# Changing a minibinder against nucleoside diphosphate kinase

The target is nucleoside diphosphate kinase from unclassified Candidatus Nanohaloarchaea.

Target sequence: MSNNVEQVERTFVAVKPDAVKRGLVGEITKRFEDAGFKICGMKMVQATDQLLEQHYEEHVDKPFYEGLADYMKEGPIVGMVLEGVHAAENIRKIVGDTSAKDAHPSTIRGQYGHMSMDYADEAGRLYKNLVHASEPGEQEREIEIWFEEKELHDYQTAHEEETR

Starting binder sequence: HYFYFTYDDFYRFKGAGPDEQRQIIEEIKQDFRLDLEADEGEDLTPRQERRRRRYRRKLAELEAANNPPQAQYVLAAMLDF

Backbone model:
Amino acid sequence: MSNNVEQVERTFVAVKPDAVKRGLVGEITKRFEDAGFKICGMKMVQATDQLLEQHYEEHVDKPFYEGLADYMKEGPIVGMVLEGVHAAENIRKIVGDTSAKDAHPSTIRGQYGHMSMDYADEAGRLYKNLVHASEPGEQEREIEIWFEEKELHDYQTAHEEETR
Amino acid sequence: HYFYFTYDDFYRFKGAGPDEQRQIIEEIKQDFRLDLEADEGEDLTPRQERRRRRYRRKLAELEAANNPPQAQYVLAAMLDF
């Protein structure tokens, strides 16, 4: 039978260039920490073509990829590795629905955005949505792409007995 | 045969009336099913195994969607990069 240790996992988050330019790194990070997630790694990175080709390996040959890669290279991102119970699933709930217009107002995208895919398409613009969070099952691969093991840290937070 | 949901697919869905939307949802489910069936019994690489797991999850989410608005949420998430 699995116990809570097996459900404790890490996931990857990237604060995308639009959110970094808006000065939202602190607000977004706070949302995850407020929910009791532990920061195991955190760094500002200028994405390279090599990193993006690995991260988006399933999309590199699609017509929209150039625009996506340009977006992710518009400025630095802040990558994070977060640890907690059902981290991949729960972090995505905090982030909110893909379209900010449809995202619950309590989520990151709902609180800090109002853009929709419809508007971006009609305006001839790439849809930008503040934050990337790994889909469940993809987090280990994405962590390995963006972080070296030496950049990940084990430590005990003061609240783990209360939040796990 | 590798089904790939695109922005064009999404906007075709959104521009359709409810009955056509239901048909598009069933077409997408069937595309996922065919890809999963084609992988049965094959020796898959780690990348192919990850894709198979992702496809099974997306198919299950679409099968759980009870109407076009719920399915739209699932479809939009496929374009969340």
């Amino acid at each position: 039978m699995s116990n809570n240790v097996e459900q404790v996992e890490r996931t990857f988050v990237a604060v995308k260039p639009d959110a970094v330019k808006r000065g939202l790194v602190g607000e977004i990070t706070k949302r995850f920490e407020d929910a009791g997630f532990k920061i195991c790694g955190m760094k500002m990175v200028q994405a390279t073509d090599q990193l993006l080709e690995q991260h988006y390996e399933e999309h590199v040959d699609k017509p929209f990829y150039e625009g996506l890669a340009d977006y992710m290279k518009e400025g630095p991102i802040v990558g994070m590795v977060l640890e907690g119970v059902h981290a991949a699933e729960n972090i995505r709930k905090i982030v909110g629905d893909t379209s900010a217009k449809d995202a619950h107002p309590s989520t990151i995208r709902g609180q800090y955005g109002h853009m929709s895919m419809d508007y971006a398409d009609e305006a001839g613009r790439l849809y930008k949505n503040l934050v990337h969070a790994s889909e469940p099952g993809e987090q280990e691969r994405e962590i390995e792409i963006w972080f070296e093991e030496k950049e990940l840290h084990d430590y005990q937070t003061a609240h783990e007995e209360e939040t796990r | 045969h590798y089904f790939y949901f695109t922005y064009d697919d999404f906007y075709r869905f959104k521009g359709a009336g409810p009955d056509e939307q239901r048909q598009i949802i069933e077409e997408i489910k069937q595309d996922f099913r065919l890809d999963l069936e084609a992988d049965e019994g094959e020796d898959l690489t780690p990348r192919q195994e990850r894709r198979r797991r992702r496809y099974r999850r997306k198919l299950a989410e679409l099968e759980a969607a009870n109407n076009p608005p719920q399915a739209q949420y699932v479809l939009a998430a496929m374009l969340d990069f």

Every structure and outcome here comes from computation rather than measurement.

## 1. F81K

The binder's last residue, F81, packs against target Y56, H59, F64 and L68, and its backbone hydrogen-bonds to Y56. Is F81K predicted to strengthen or weaken binding?

Prediction: It strengthens binding, and this mutant becomes the incumbent, the design that receives the next change.

Lysine keeps those contacts except the packing against Y56. Elsewhere, binder Y11 gains a hydrogen bond to target D118, and binder Y7 leaves target F64. Lysine's long hydrocarbon stem apparently substitutes for the ring, though that alone does not explain the gain.

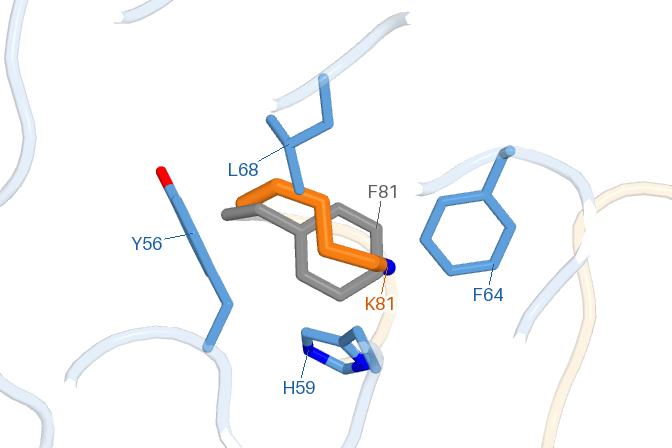
F81K, with the old side chain gray, the new one orange, and target Y56, H59, F64 and L68 blue. Dashes in these pictures mark polar contacts in a single prediction; only those that persist from model to model count as bonds in the text.

## 2. Y4L

Binder loop residue Y4 hydrogen-bonds to target H59 and rests against H59, K62 and F64. True or false: Y4L would outperform the incumbent.

Prediction: False, it would underperform.

Leucine reaches only K62. It is probably too short to span this patch, and it has no hydroxyl to offer H59.

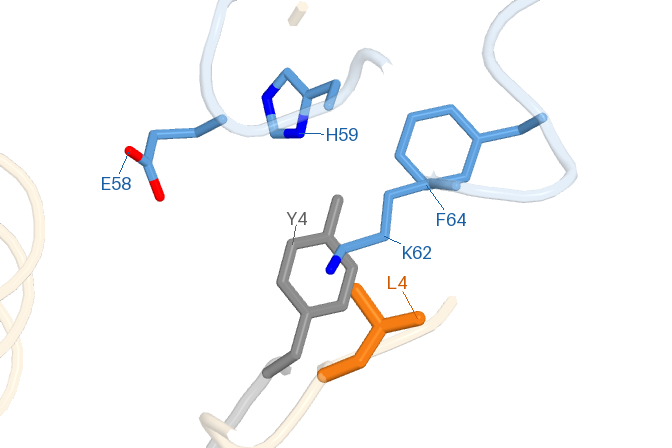
Y4L beside target E58, H59, K62 and F64.

## 3. D80S

In the binder's tail, D80 hydrogen-bonds to target T98 and N129 and forms a salt bridge with target R109. Does D80S compromise recognition of the target?

Prediction: Yes, recognition suffers, so D80 stays.

Serine touches T98 but makes none of those polar links, which likely require aspartate's charge and reach.

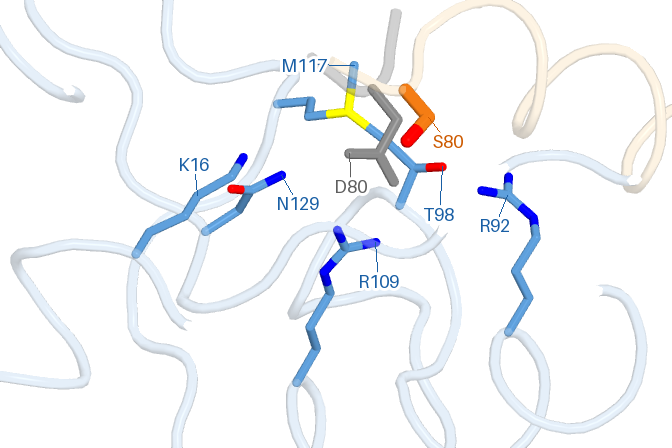
D80S among target K16, R92, T98, R109, M117 and N129.

## 4. R50Y

R50, in binder helix 3, forms a salt bridge with target E57 while lying against the like-charged target R141. True or false: with R50Y, the binder no longer binds as well as the incumbent.

Prediction: True, it binds far less well.

Tyrosine contacts target E57, E58, E138 and R141, hydrogen-bonding to the last two, and binder R47 now pairs with E57. However, the R50 bridge is gone, R47 loses its bond to E57's backbone, and binder Y4 leaves target H59. These losses may outweigh the new contacts.

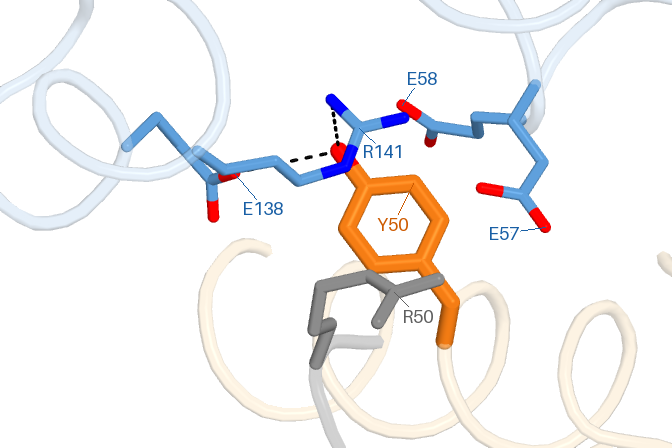
R50Y with target E57, E58, E138 and R141.

## 5. R51E/R57M/Q72D

R57, in binder helix 3, forms salt bridges with target E135 and E138 and hydrogen-bonds to the backbone of target P136. Binder R51 and Q72 only graze target E58 and D102, respectively. Is R51E/R57M/Q72D expected to strengthen or weaken binding?

Prediction: It weakens binding, and none of the changes is kept.

M57 merely brushes P136, E51 and D72 make no lasting contact, and binder K14 loses its bridge to target D118. A more negative binder plausibly suits this acidic surface poorly, but the changes cannot be judged separately.

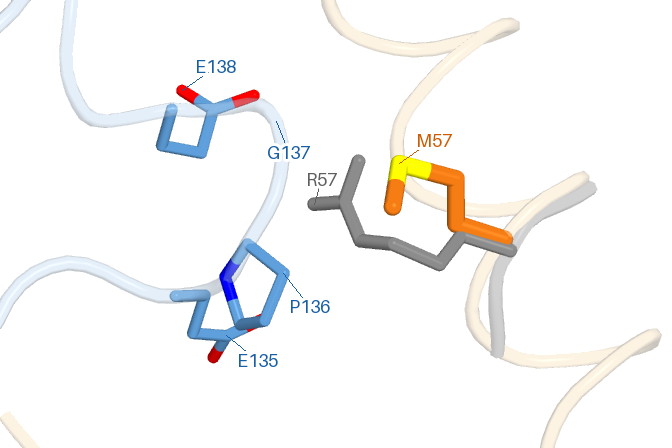
R57M near target E135, P136, G137 and E138.

## 6. Y4W

The incumbent's Y4 lies against target H59, K62 and F64, with a hydrogen bond to H59. True or false: Y4W would bind better than the incumbent.

Prediction: False, it would bind worse.

Tryptophan settles against target K62 and P63, away from H59 and F64, while binder K14 gains a bridge to target D102. As leucine also falls short, the site seems to favor tyrosine's shape and hydroxyl over hydrophobic bulk.

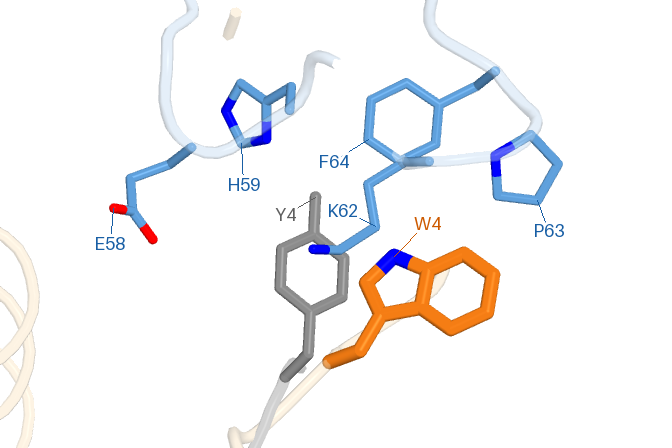
Y4W with target E58, H59, K62, P63 and F64.

## 7. R57E

Binder R57 pairs with target E135 and E138 and holds the backbone of target P136. Does R57E compromise recognition?

Prediction: Yes, severely, so R57 stays.

The mutant cannot be placed reliably on the target, leaving its contacts unknown. Repulsion between the new glutamate and the target's glutamates is a likely cause.

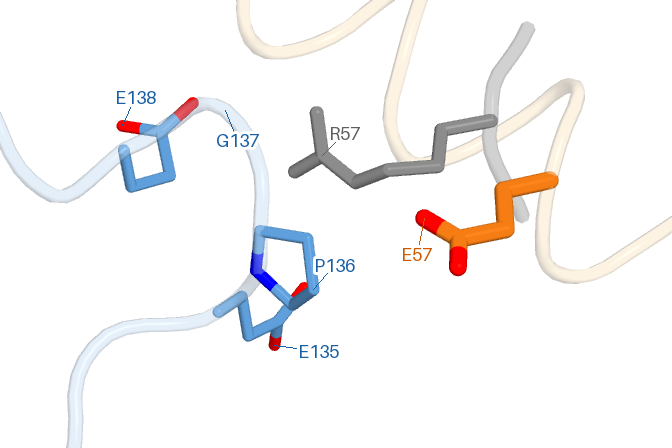
R57E with target E135, P136, G137 and E138.

## 8. Y4K/R57Y/Y73I

Binder Y4 contacts the target's H59 patch, binder R57 bridges to target E135 and E138, and Y73 in binder helix 4 touches target D97. True or false: Y4K/R57Y/Y73I no longer binds as well as the incumbent.

Prediction: True, it binds much less well.

No trustworthy arrangement of the complex emerges. Altering the sensitive positions 4 and 57 together may be responsible, though each change's share is unknown.

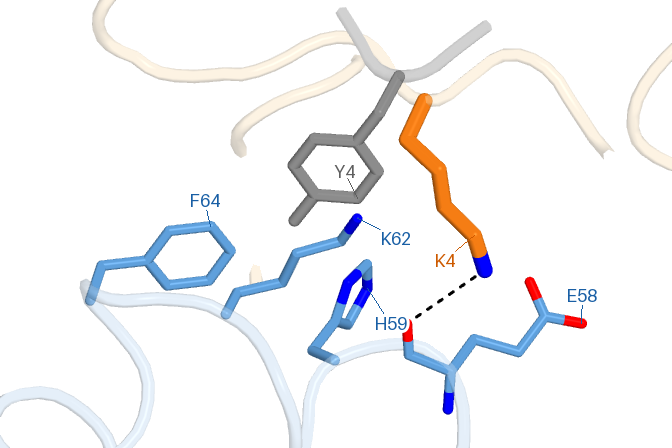
Y4K near target E58, H59, K62 and F64.

## 9. Y7Q

Y7, in binder helix 1, packs against target M117 and D121 and hydrogen-bonds to target D118 and the M117 backbone. Is Y7Q predicted to strengthen or weaken binding?

Prediction: It strengthens binding and joins F81K in the incumbent.

Glutamine only skims M117 and D121, and binder Y11 loses its hydrogen bond to D118. These contacts do not account for the improvement.

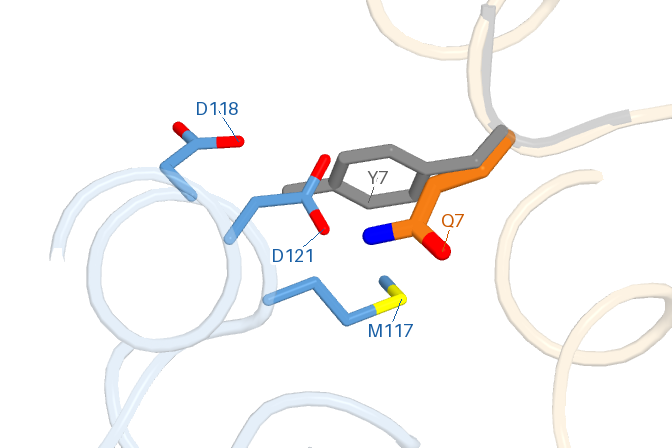
Y7Q beside target M117, D118 and D121.

## 10. F3L

Binder loop residue F3 has no stable contact with the target. True or false: F3L would outperform the incumbent.

Prediction: False, it would fall behind.

Leucine makes no stable contact either, but neighboring binder Y4 loses target H59 and F64. F3 may help hold Y4 in place. Binder E61 also comes close to the like-charged target E135.

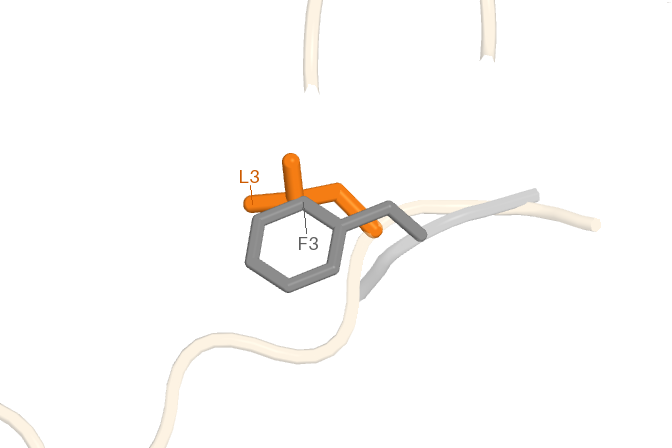
F3L, with no target residue close enough to draw.

## 11. D8S

D8, in binder helix 1, makes no persistent target contact. Does D8S compromise recognition?

Prediction: No, recognition is essentially unaffected, and the incumbent stands.

Serine also stays clear of the target, which probably explains the tie.

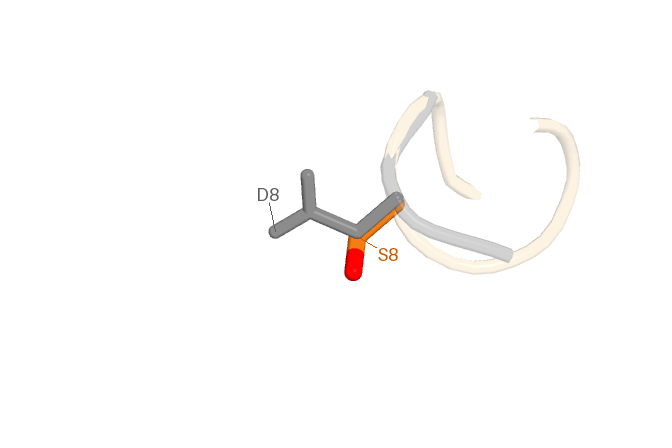
D8S, with no target residue in drawing range.

## 12. Y11R/G17E/Q72R

Y11, in binder helix 1, lies against target D118 and D121 and hydrogen-bonds to D121 and the target's M117 backbone. Binder G17 has no regular partner, and binder Q72 grazes target D102. True or false: Y11R/G17E/Q72R no longer binds as well as the incumbent.

Prediction: False; it binds better, and all three changes carry forward.

R11 forms salt bridges with D118 and D121, while E17 remains unengaged and R72 still only grazes D102. Charge pairing at position 11 is a plausible reason, but no mutant isolates it.

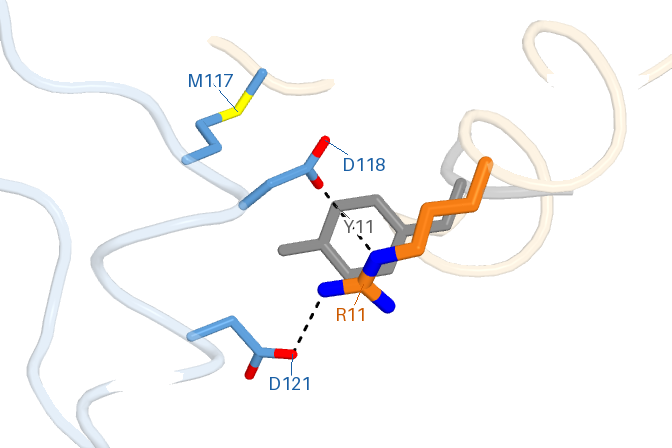
Y11R with target M117, D118 and D121.

## 13. K14A

K14, in binder helix 1, forms a salt bridge with target D118. Is K14A expected to strengthen or weaken binding?

Prediction: Neither; binding stays about the same, and K14 remains.

Alanine gives up the bridge, while binder R54 gains one with target E138. That gain, or binder R11 already pairing with D118, may cushion the loss.

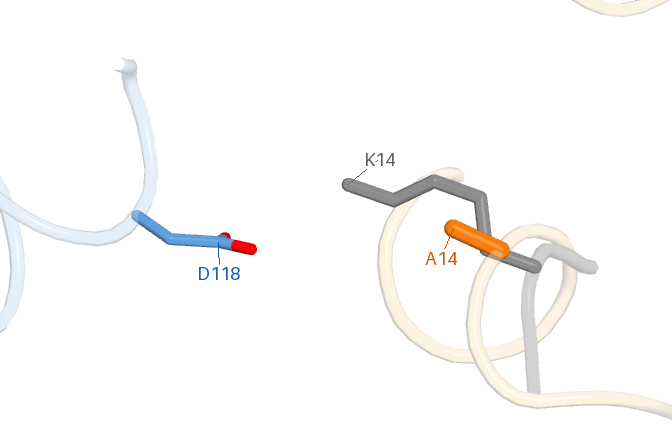
K14A beside target D118.

## 14. G15H/Y73R/K81F

Binder G15 has no lasting target contact, and binder Y73 now only brushes target D97. Binder K81 rests on target H59, F64 and L68, its backbone bonded to target Y56. True or false: G15H/Y73R/K81F would outperform the incumbent.

Prediction: False, it would underperform by a wide margin.

H15 finds no partner, R73 packs against D97, and F81 keeps lysine's contacts. Binder Y4, however, loses target H59 and F64. That may underlie the drop, though which change causes it is unclear.

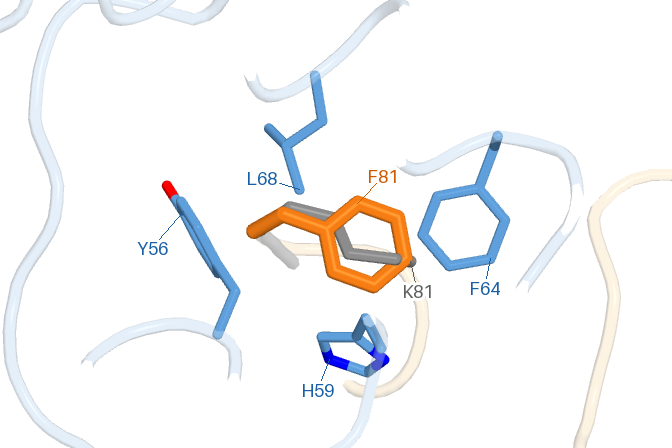
K81F among target Y56, H59, F64 and L68.

## 15. F3L

In the incumbent that now carries Y11R/G17E/Q72R, F3 still lacks a stable target contact. Does F3L compromise recognition here?

Prediction: Yes, recognition is compromised again.

Leucine stays off the target, and binder Y4 again loses target H59, although binder R54 gains a bridge to target E138. The repeat supports an indirect role for F3 in positioning Y4.

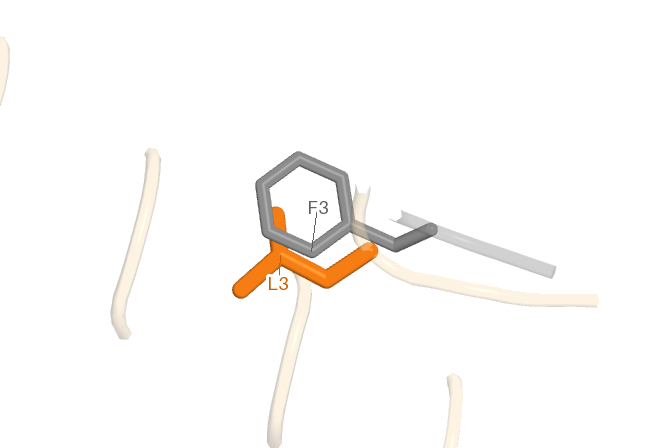
F3L, with no target residue near enough to show.

## 16. R47M

R47, in binder helix 3, lies against target E57 and hydrogen-bonds to its backbone. True or false: with R47M, the binder no longer matches the incumbent.

Prediction: False; it binds about as well, and the incumbent is retained.

Methionine keeps the packing without the hydrogen bond, suggesting that a long, uncharged side chain suffices here.

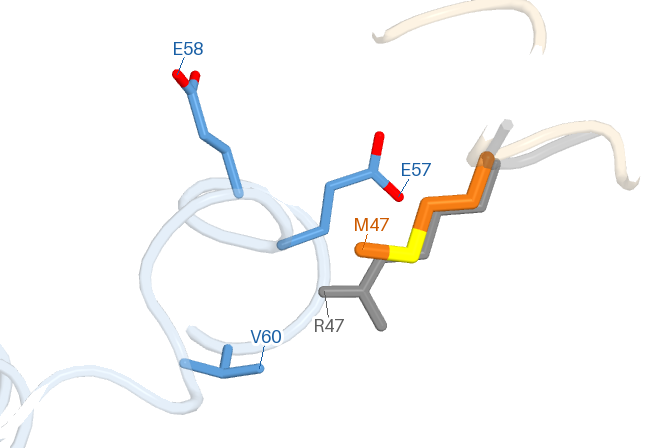
R47M near target E57, E58 and V60.

## 17. G15H

G15, in binder helix 1, makes no sustained target contact. Is G15H alone predicted to strengthen or weaken binding?

Prediction: Neither; binding is about the same, so G15 stays.

Histidine does not engage the target either. The large drop in mutant 14 therefore probably involves Y73R, K81F or the combination of changes.

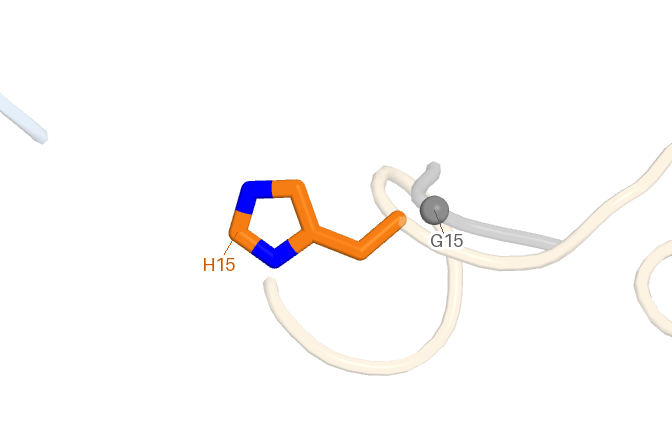
G15H, with no target residue close enough to appear.

## What the target wants from a binder

The best design is mutant 12, which carries Y7Q/Y11R/G17E/Q72R/F81K and is predicted to bind far better than the start, with a confidently modelled interface.

Final binder sequence: HYFYFTQDDFRRFKGAEPDEQRQIIEEIKQDFRLDLEADEGEDLTPRQERRRRRYRRKLAELEAANNPPQARYVLAAMLDK

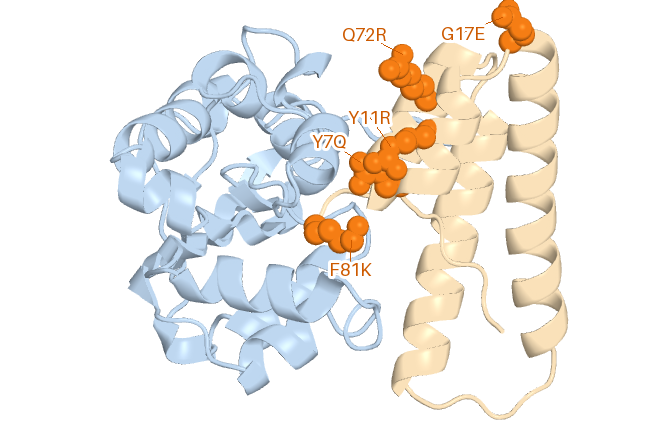
The final complex, with the target pale blue, the binder pale orange and the side chains that differ from the start as orange spheres.

The predictions favor long, positive side chains facing the target's acidic patches. Binder R50 pairs with target E57, and binder R57 with target E138. Binder R11 bridges to target D118 and D121, though its benefit is seen only alongside other changes. Binder R54 and K58, both untested, pair with target E58 and E135.

They also favor tyrosine at binder position 4, against target H59, K62 and F64, with phenylalanine beside it at 3. In the binder's tail, aspartate at 80 suits target T98, R109 and N129, and lysine is preferred to phenylalanine at 81. Glutamine is preferred to tyrosine at binder position 7, and in the final model it hydrogen-bonds to target D118 and the M117 backbone.

Binder positions 8, 14, 15 and 47 tolerate the single changes tried. The predictions argue against reversing the charge at 57, placing tyrosine at 50, removing the carboxylate at 80, or pulling binder Y4 away from target H59, whether directly or through a change elsewhere.